The target was a putative TrmH family tRNA/rRNA methyltransferase from Peptostreptococcaceae: MTDENRFVLILDRIQDPGNMGTIIRSAHAAGVDAIVALKGCVDVYNPKVIRSTMGSIFDMNIIHTTQEEALRVLKLKNFDIVSSYLDTNNYYNTVEYNYKTALVIGNEANGINEELVSKSDVLVKIPIYGKAESLNAAISSAILMYEIKKYLV

The starting binder was a nanobody of 122 residues: QVQLQESGGGLVQAGDSLRLSCTTSGSTFSDLSMGWFRQAPGEEREFGASISRRGITNYADSVKGRFTISRDNAKNTVYLQMNSLKAEDTAVYYCAALYYDERSGKEPELYWGQGTQVTVSS

Folding the sequences together gives this model.
Amino acid sequence: MTDENRFVLILDRIQDPGNMGTIIRSAHAAGVDAIVALKGCVDVYNPKVIRSTMGSIFDMNIIHTTQEEALRVLKLKNFDIVSSYLDTNNYYNTVEYNYKTALVIGNEANGINEELVSKSDVLVKIPIYGKAESLNAAISSAILMYEIKKYLV
Amino acid sequence: QVQLQESGGGLVQAGDSLRLSCTTSGSTFSDLSMGWFRQAPGEEREFGASISRRGITNYADSVKGRFTISRDNAKNTVYLQMNSLKAEDTAVYYCAALYYDERSGKEPELYWGQGTQVTVSS
């Protein structure tokens, strides 16, 4: 991450290659400055992920690191940490996002780990009006990325 | 179909430089995103460097500052200039090409070369 980065995406144990590829493609389209793949993510360079990005992976800054190092750098560079989390009263579209924002997207089955949640500055949720329990991680990430992007122009 | 042929590998001493080349055929080179991956014995293939259709470059942290990827569309060739080589750079280096046409709706096609050996002795 550089001092010029304003919008970063933090991936906590995204393990499905299709989701990873779709997230990377969506991040590229949304103008995310860097993707931080935390330890435990699927190999972003496996062929299925590469194809799922439709080439976007080659146009993205992708950083591989540990959670501890990512949190240290985010604090040093004054990023506001935003996490998708169901146990919150903040709907994603009611928040005014900060000039420097790091969006955390969690594991498909288990969500975002507790340390990342506890270190987050804002917790947001996407309302579900139907009977589903949750949205696909890649779809959730795209919704959140485009909402946050509105505040970073 | 895209075909890829790597060249320029060999045995060198730590601190030396090498330049790898990868020549393509079977598709319009300017439509390809190109990359170099490497695989050390007993390890998984890892990303080294990439250059997009529009010239955007990316590097793995382990090679950033030492390796430079470039492309020559007139020669249908991508290059990897490897400077300040270390023993840990020893691997088979694979050229990769990604072809896609957004208008077609078809799945992107990923192609690999056969690889070229780079061995760095200390």

The site was a largely helical patch running from target Y45 to H64. It offered nonpolar surface at Y45, P47, I50, M54 and F58, with charges at R51 and D59. The starting nanobody met target F58 with S33 in CDR1, S50 in CDR2 and L98 in CDR3, the CDRs being its three variable loops, while framework residues F37 and F47 lay against target Y45.

Numbering runs sequentially along each chain and follows no antibody scheme. The numbers overlap, so binder N58 and target F58, for instance, need keeping apart. Every effect on binding was a computational judgement of a predicted interface, with neither structures nor outcomes measured. Each mutant was made from and compared with the reference, meaning the best design up to that point, and all swaps were in the binder.

The first mutant carried P108->R in CDR3, and its predicted affinity was lower than that of the start. The proline had rested against target M54. With arginine there, the nanobody could not be placed reliably, so there were no new contacts to interpret. Proline restricts the backbone, and losing it may have loosened the loop.

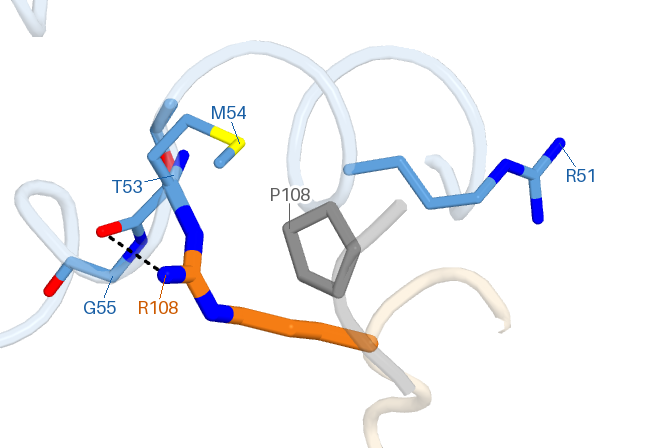
The P108->R swap is shown near target R51, M54 and G55, with the old side chain gray, the new one orange and target residues blue. These views use one predicted model apiece and draw its polar contacts as dashes; only those that persist from model to model count as bonds in the text.

Predicted affinity fell when S50->D and N58->F were made together in CDR2. Binder S50 had touched target F58, and binder N58 had formed a hydrogen bond to the backbone of target M60. No trustworthy pose emerged. A charge beside the aromatic ring or the loss of the hydrogen-bonding amide could each have been responsible, and the starting design remained the reference.

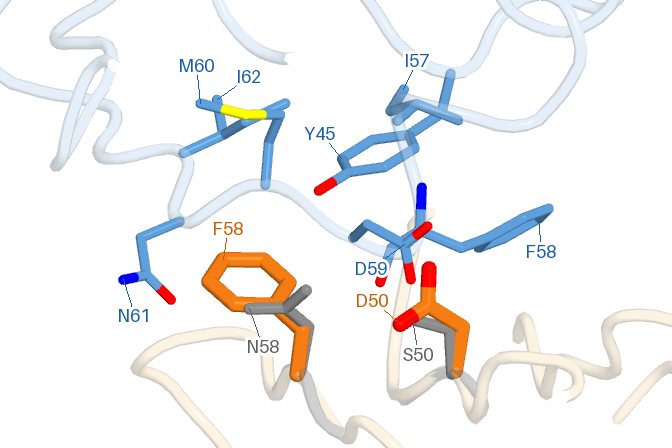
S50->D and N58->F are overlaid on the earlier design's pose, near target Y45, F58 and M60.

With S33->D in CDR1 and A96->M in CDR3, predicted affinity rose sharply. The aspartate kept the serine's contact with target F58, and the methionine reached that same ring, whereas the short alanine had made no consistent contact. Elsewhere, binder S52 joined the packing around F58 and binder R54 gained a salt bridge to target D59, while binder L98 lost target G55 and binder L110 lost target I50. A flexible, nonpolar methionine suits an aromatic neighbour, but neither swap was tested alone, so the credit could not be divided. Both were carried forward in the new reference.

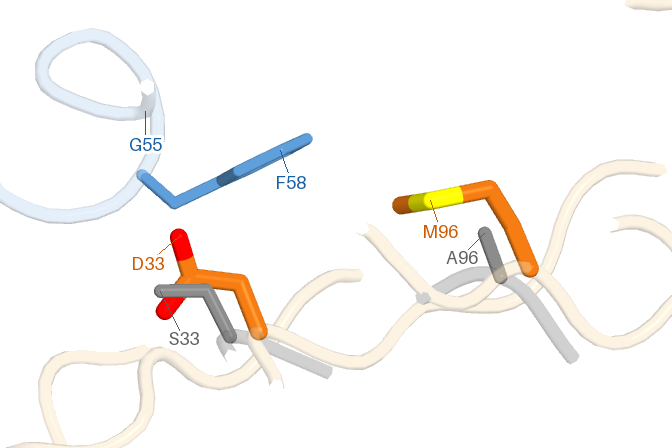
S33->D and A96->M are shown with target G55 and F58.

The single swap S52->D in CDR2 gave a much lower predicted affinity. The serine had lain against target F58 and hydrogen-bonded to target D59, but the aspartate held no stable contact. Binder D33 lost F58, and binder R54 and I56 lost their salt bridge and packing with D59. Framework F37 and F47 now met target F58, and binder E44 came close to the like-charged target D43. Repulsion between the new carboxylate and D59 plausibly unsettled the whole area.

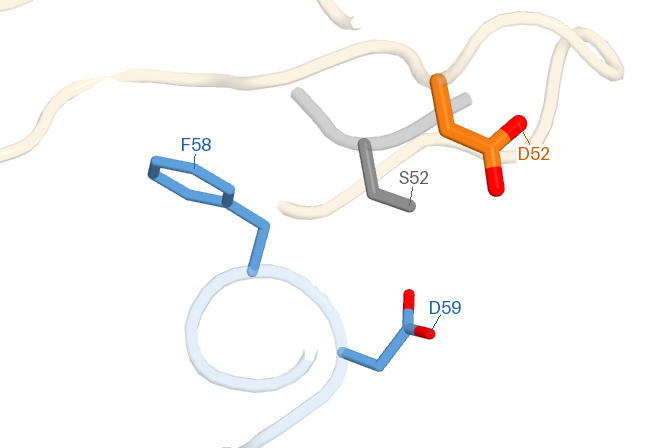
S52->D is shown beside target F58 and D59.

The next mutant combined R54->S with P108->T, and predicted affinity fell. Binder R54 had both leaned on target D59 and paired with its charge, where serine offered only a hydrogen bond. Binder P108 had touched target R51 and M54 in the reference, and threonine kept only R51. Each swap gave something up, so either could have contributed.

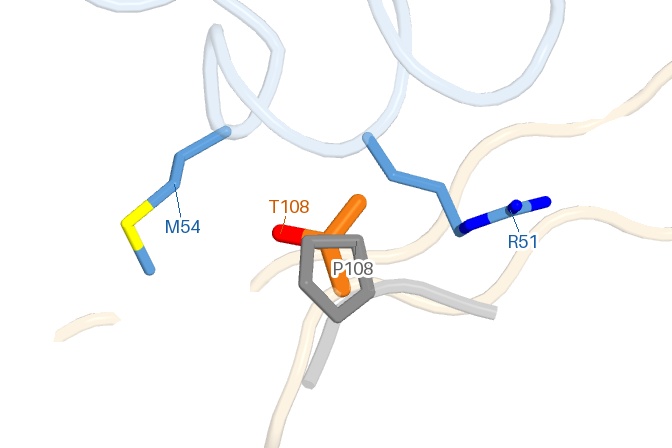
P108->T is shown with target R51 and M54.

For R54->K with N58->L, predicted affinity was far lower. Lysine preserved the positive charge but only grazed target D59, and binder S52 lost its hydrogen bond to that residue. Leucine exchanged the bond to the target M60 backbone for nonpolar contact with target F58. The new packing apparently could not make up for the polar links, and keeping the charge had not been enough to keep the salt bridge.

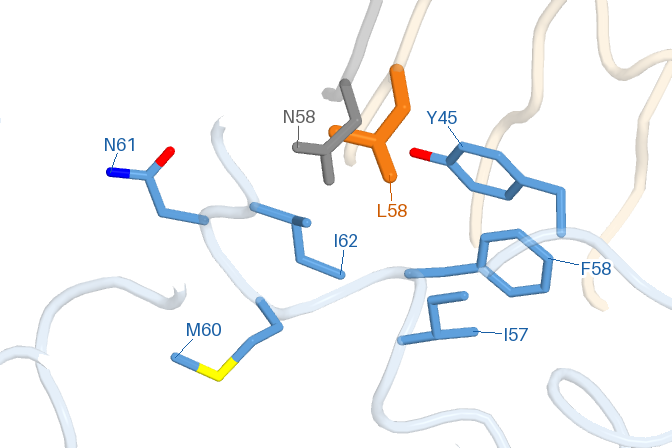
N58->L is shown among target Y45, F58, M60 and their neighbours.

Pairing S52->T with P108->D made predicted affinity fall steeply. Threonine retained neither of the serine's contacts with target F58 and D59. The aspartate still lay against target R51 and M54, and even added hydrogen bonds to the backbone of M54 and G55. However, the nanobody shifted: its F47 met target F58, while its D33, I56 and N58 lost their links to target F58, D59 and M60, respectively. The local gains seem to have been outweighed by this wider disruption.

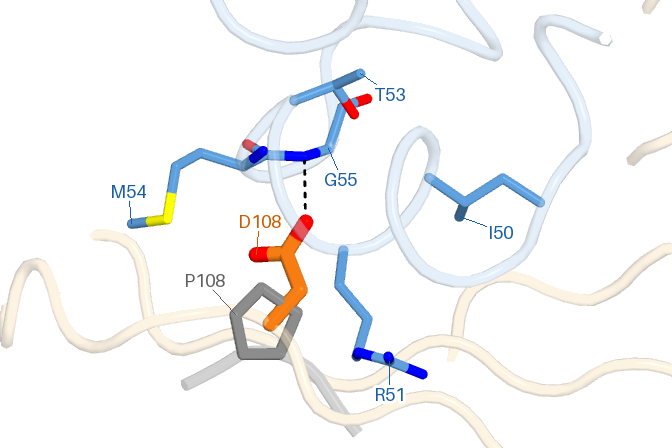
P108->D is shown near target R51, M54 and G55.

A mutant with Y100->H and K106->R, both in CDR3, had higher predicted affinity. Histidine kept the tyrosine's packing against target M54 and added a hydrogen bond to its backbone. Arginine only brushed M54, where lysine had made no lasting contact. The compact ring with its hydrogen-bonding nitrogens looked the likelier contributor, although no mutant separated the two. This design became the reference.

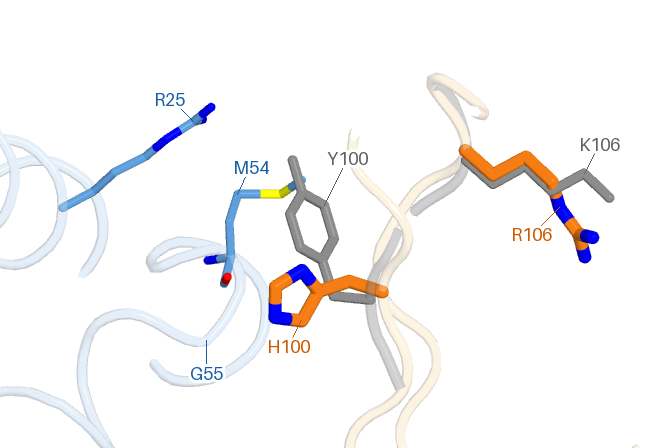
Y100->H and K106->R are shown with target R25, M54 and G55.

Predicted affinity rose with L98->F alone. Leucine had touched target I50 and F58, and phenylalanine kept both while also covering target M54 and G55. Glycine has no side chain and leaves room for a partner to approach, so the broad, flat ring probably filled this nonpolar surface more completely. F98 was kept in the reference.

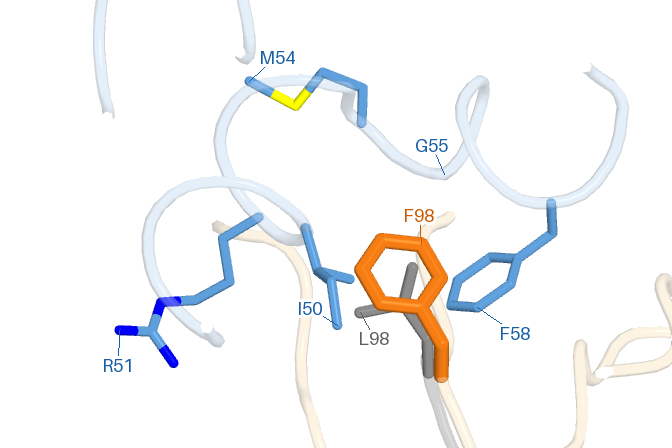
L98->F is shown against target I50, M54, G55 and F58.

When F98->D was combined with L110->G, predicted affinity was much lower. In the reference, binder F98 had spanned the patch from target I50 to F58, and binder L110 had sat against target P47 and I50. The mutant had no dependable pose. Replacing two large hydrophobic side chains with a charge and a bare backbone presumably removed much of the grip of CDR3.

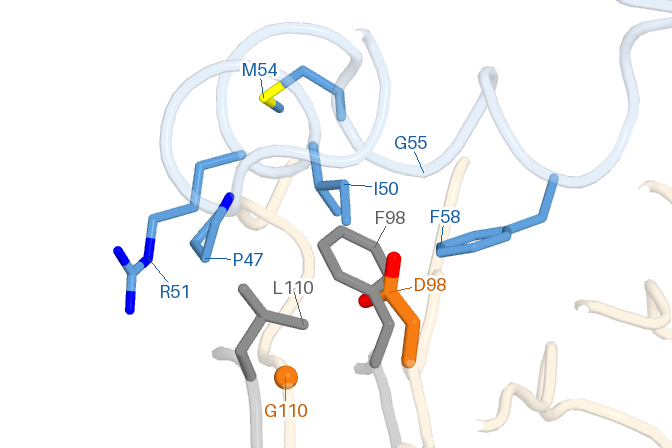
F98->D and L110->G are shown with target P47, I50, M54 and F58.

S52->D together with R54->K brought a large fall in predicted affinity. Neither new residue engaged the target consistently, so the hydrogen bond and salt bridge to target D59 both disappeared, as did the serine's contact with target F58. Binder F98 picked up target R51, which did not compensate. The result fitted the earlier inference that an acid at binder position 52 was a poor neighbour for D59.

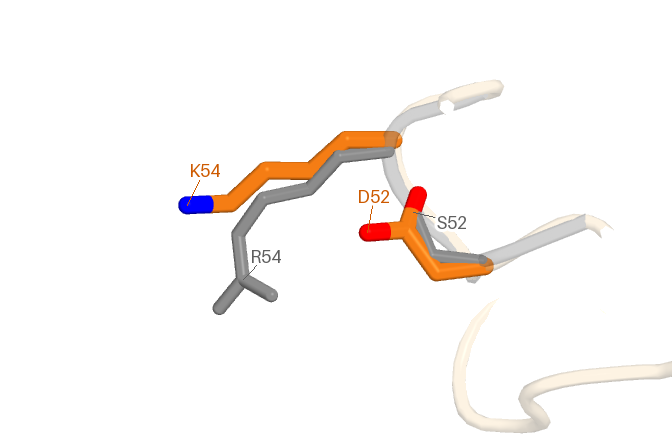
S52->D and R54->K are shown with the old binder overlaid on the new pose and no target residue near enough to draw.

Tested by itself, N58->L left predicted affinity far below that of the reference. Leucine made nonpolar contact with target F58 and M60, but its side chain could not reproduce the asparagine's hydrogen bond to the M60 backbone. Because nothing else was swapped, this suggested that the position needed a well-placed polar group more than extra hydrophobic surface.

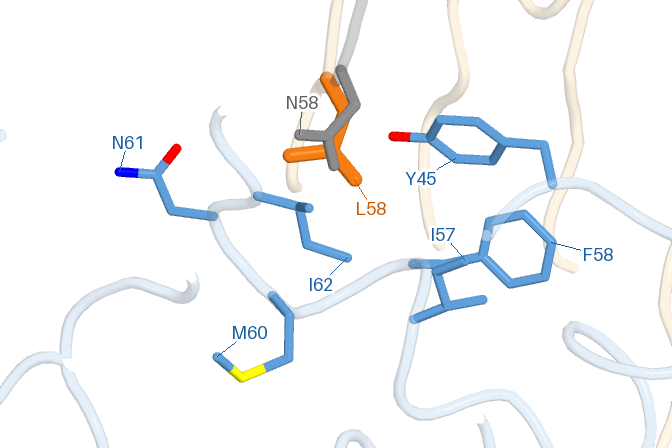
N58->L is shown near target I57, F58, M60 and N61.

Another mutant carried D33->E and L110->V, and its predicted affinity fell a long way. Glutamate still touched target F58, but the longer side chain brought its negative charge close to target D59. Valine, shorter than leucine, lost target P47 and only skimmed I50 and R51. Both swaps looked conservative, yet one may have added repulsion while the other thinned the packing.

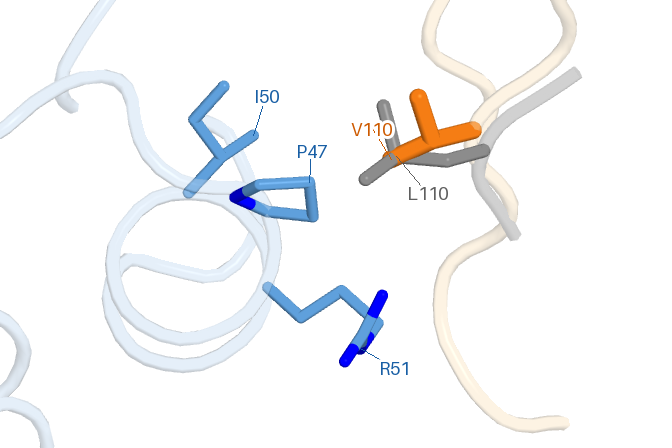
L110->V is shown with target P47, I50 and R51.

Predicted affinity was far lower after S52->W. Tryptophan lay against target F58 and D59, but the serine's hydrogen bond to D59 was gone, and so was the salt bridge from binder R54. Aspartate, threonine and tryptophan had all failed to keep that hydrogen bond, though threonine came with a second swap. The position appeared to need both the small size and the hydroxyl of serine.

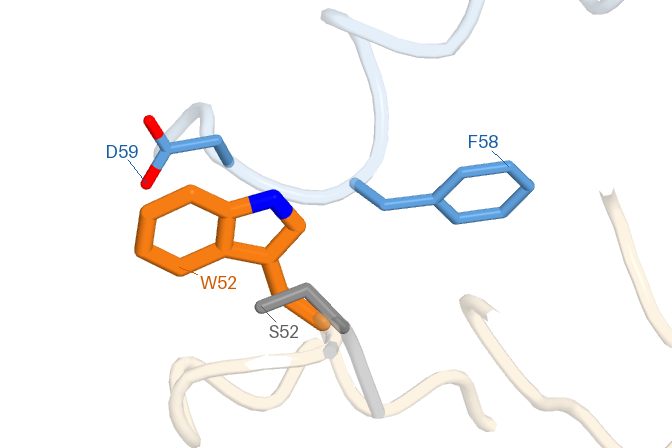
S52->W is shown beside target F58 and D59.

With R54->S and F98->Y, predicted affinity fell sharply. Tyrosine preserved the phenylalanine's packing and added hydrogen bonds to the backbone of target M54 and G55, while serine reduced the salt bridge with target D59 to a hydrogen bond. The lost charge pair was the visible cost, and every mutant that replaced R54 had fared worse. All had carried another swap, however, and a penalty for burying the tyrosine hydroxyl could not be excluded.

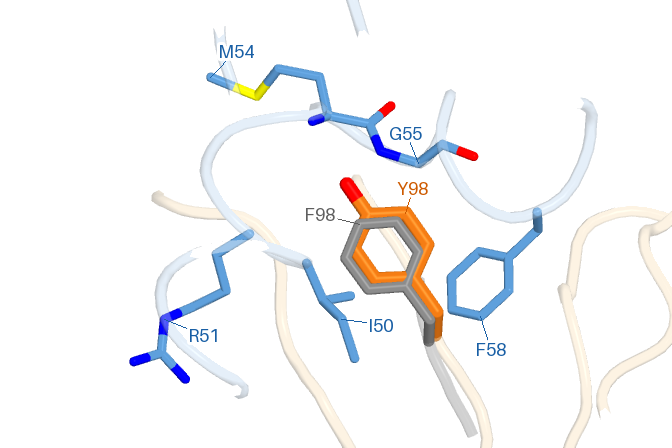
F98->Y is shown against target I50, M54, G55 and F58.

The swap S50->N gave a lower predicted affinity. Serine and asparagine both touched target F58, so the contacts did not explain the difference. A larger polar group may simply have fitted less comfortably beside the ring, which would also agree with the earlier mutant containing aspartate here.

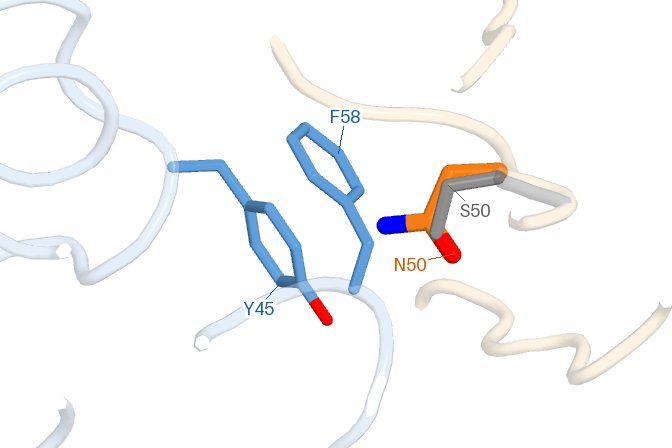
S50->N is shown with target Y45 and F58.

Combining F98->L with H100->W made predicted affinity much lower. Leucine drew back to target I50 and F58, giving up M54 and G55. Tryptophan touched both of those residues and hydrogen-bonded to the M54 backbone, whereas binder H100 in this reference only packed against M54. Undoing the favourable phenylalanine swap probably accounted for part of the loss, and the tryptophan's own effect remained unknown.

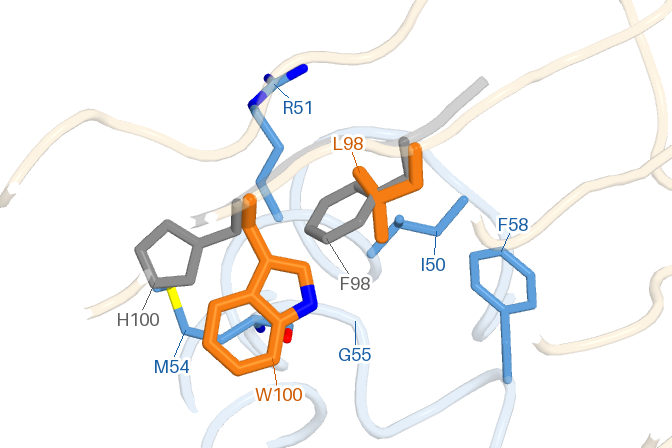
F98->L and H100->W are shown near target I50, M54, G55 and F58.

The best design overall carried S33->D, A96->M, L98->F, Y100->H and K106->R. Its interface was modelled with confidence, and its predicted affinity was far higher than that of the start. Its sequence was: QVQLQESGGGLVQAGDSLRLSCTTSGSTFSDLDMGWFRQAPGEEREFGASISRRGITNYADSVKGRFTISRDNAKNTVYLQMNSLKAEDTAVYYCMAFYHDERSGREPELYWGQGTQVTVSS

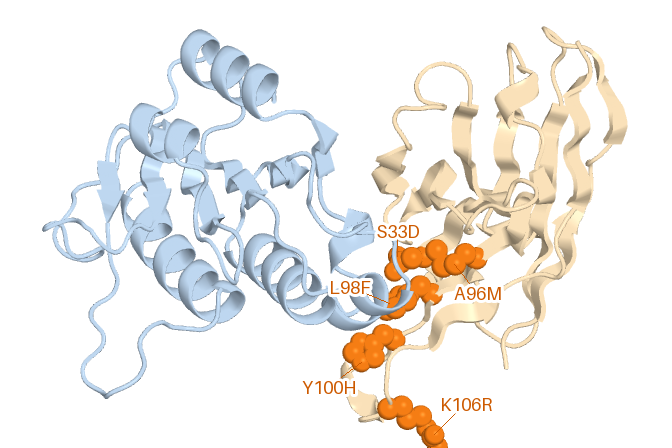
The whole final complex is shown with the target pale blue, the binder pale orange and the side chains that differ from the start as orange spheres.

Taken together, the predictions favoured a binder that enclosed target F58, using short side chains at D33, S50 and S52 and larger nonpolar ones at M96 and F98. The ring of binder F98 extended that cover across target I50, M54 and G55. Around it, binder H100 and P108 met target M54, a full-length leucine at binder 110 reached target P47 and I50, and the untested framework aromatics F37 and F47 stayed on target Y45.

The predictions also favoured precise polar contacts from CDR2: serine at 52 and arginine at 54 to hold target D59, and asparagine at 58 to bond to the target M60 backbone. They argued against bringing negative charge closer to target D59, enlarging binder positions 50 or 52, replacing binder P108, or shrinking binder positions 98 and 110, although some of that evidence came only from paired swaps. Extra contacts elsewhere never raised predicted affinity in a mutant that had lost one of those CDR2 links.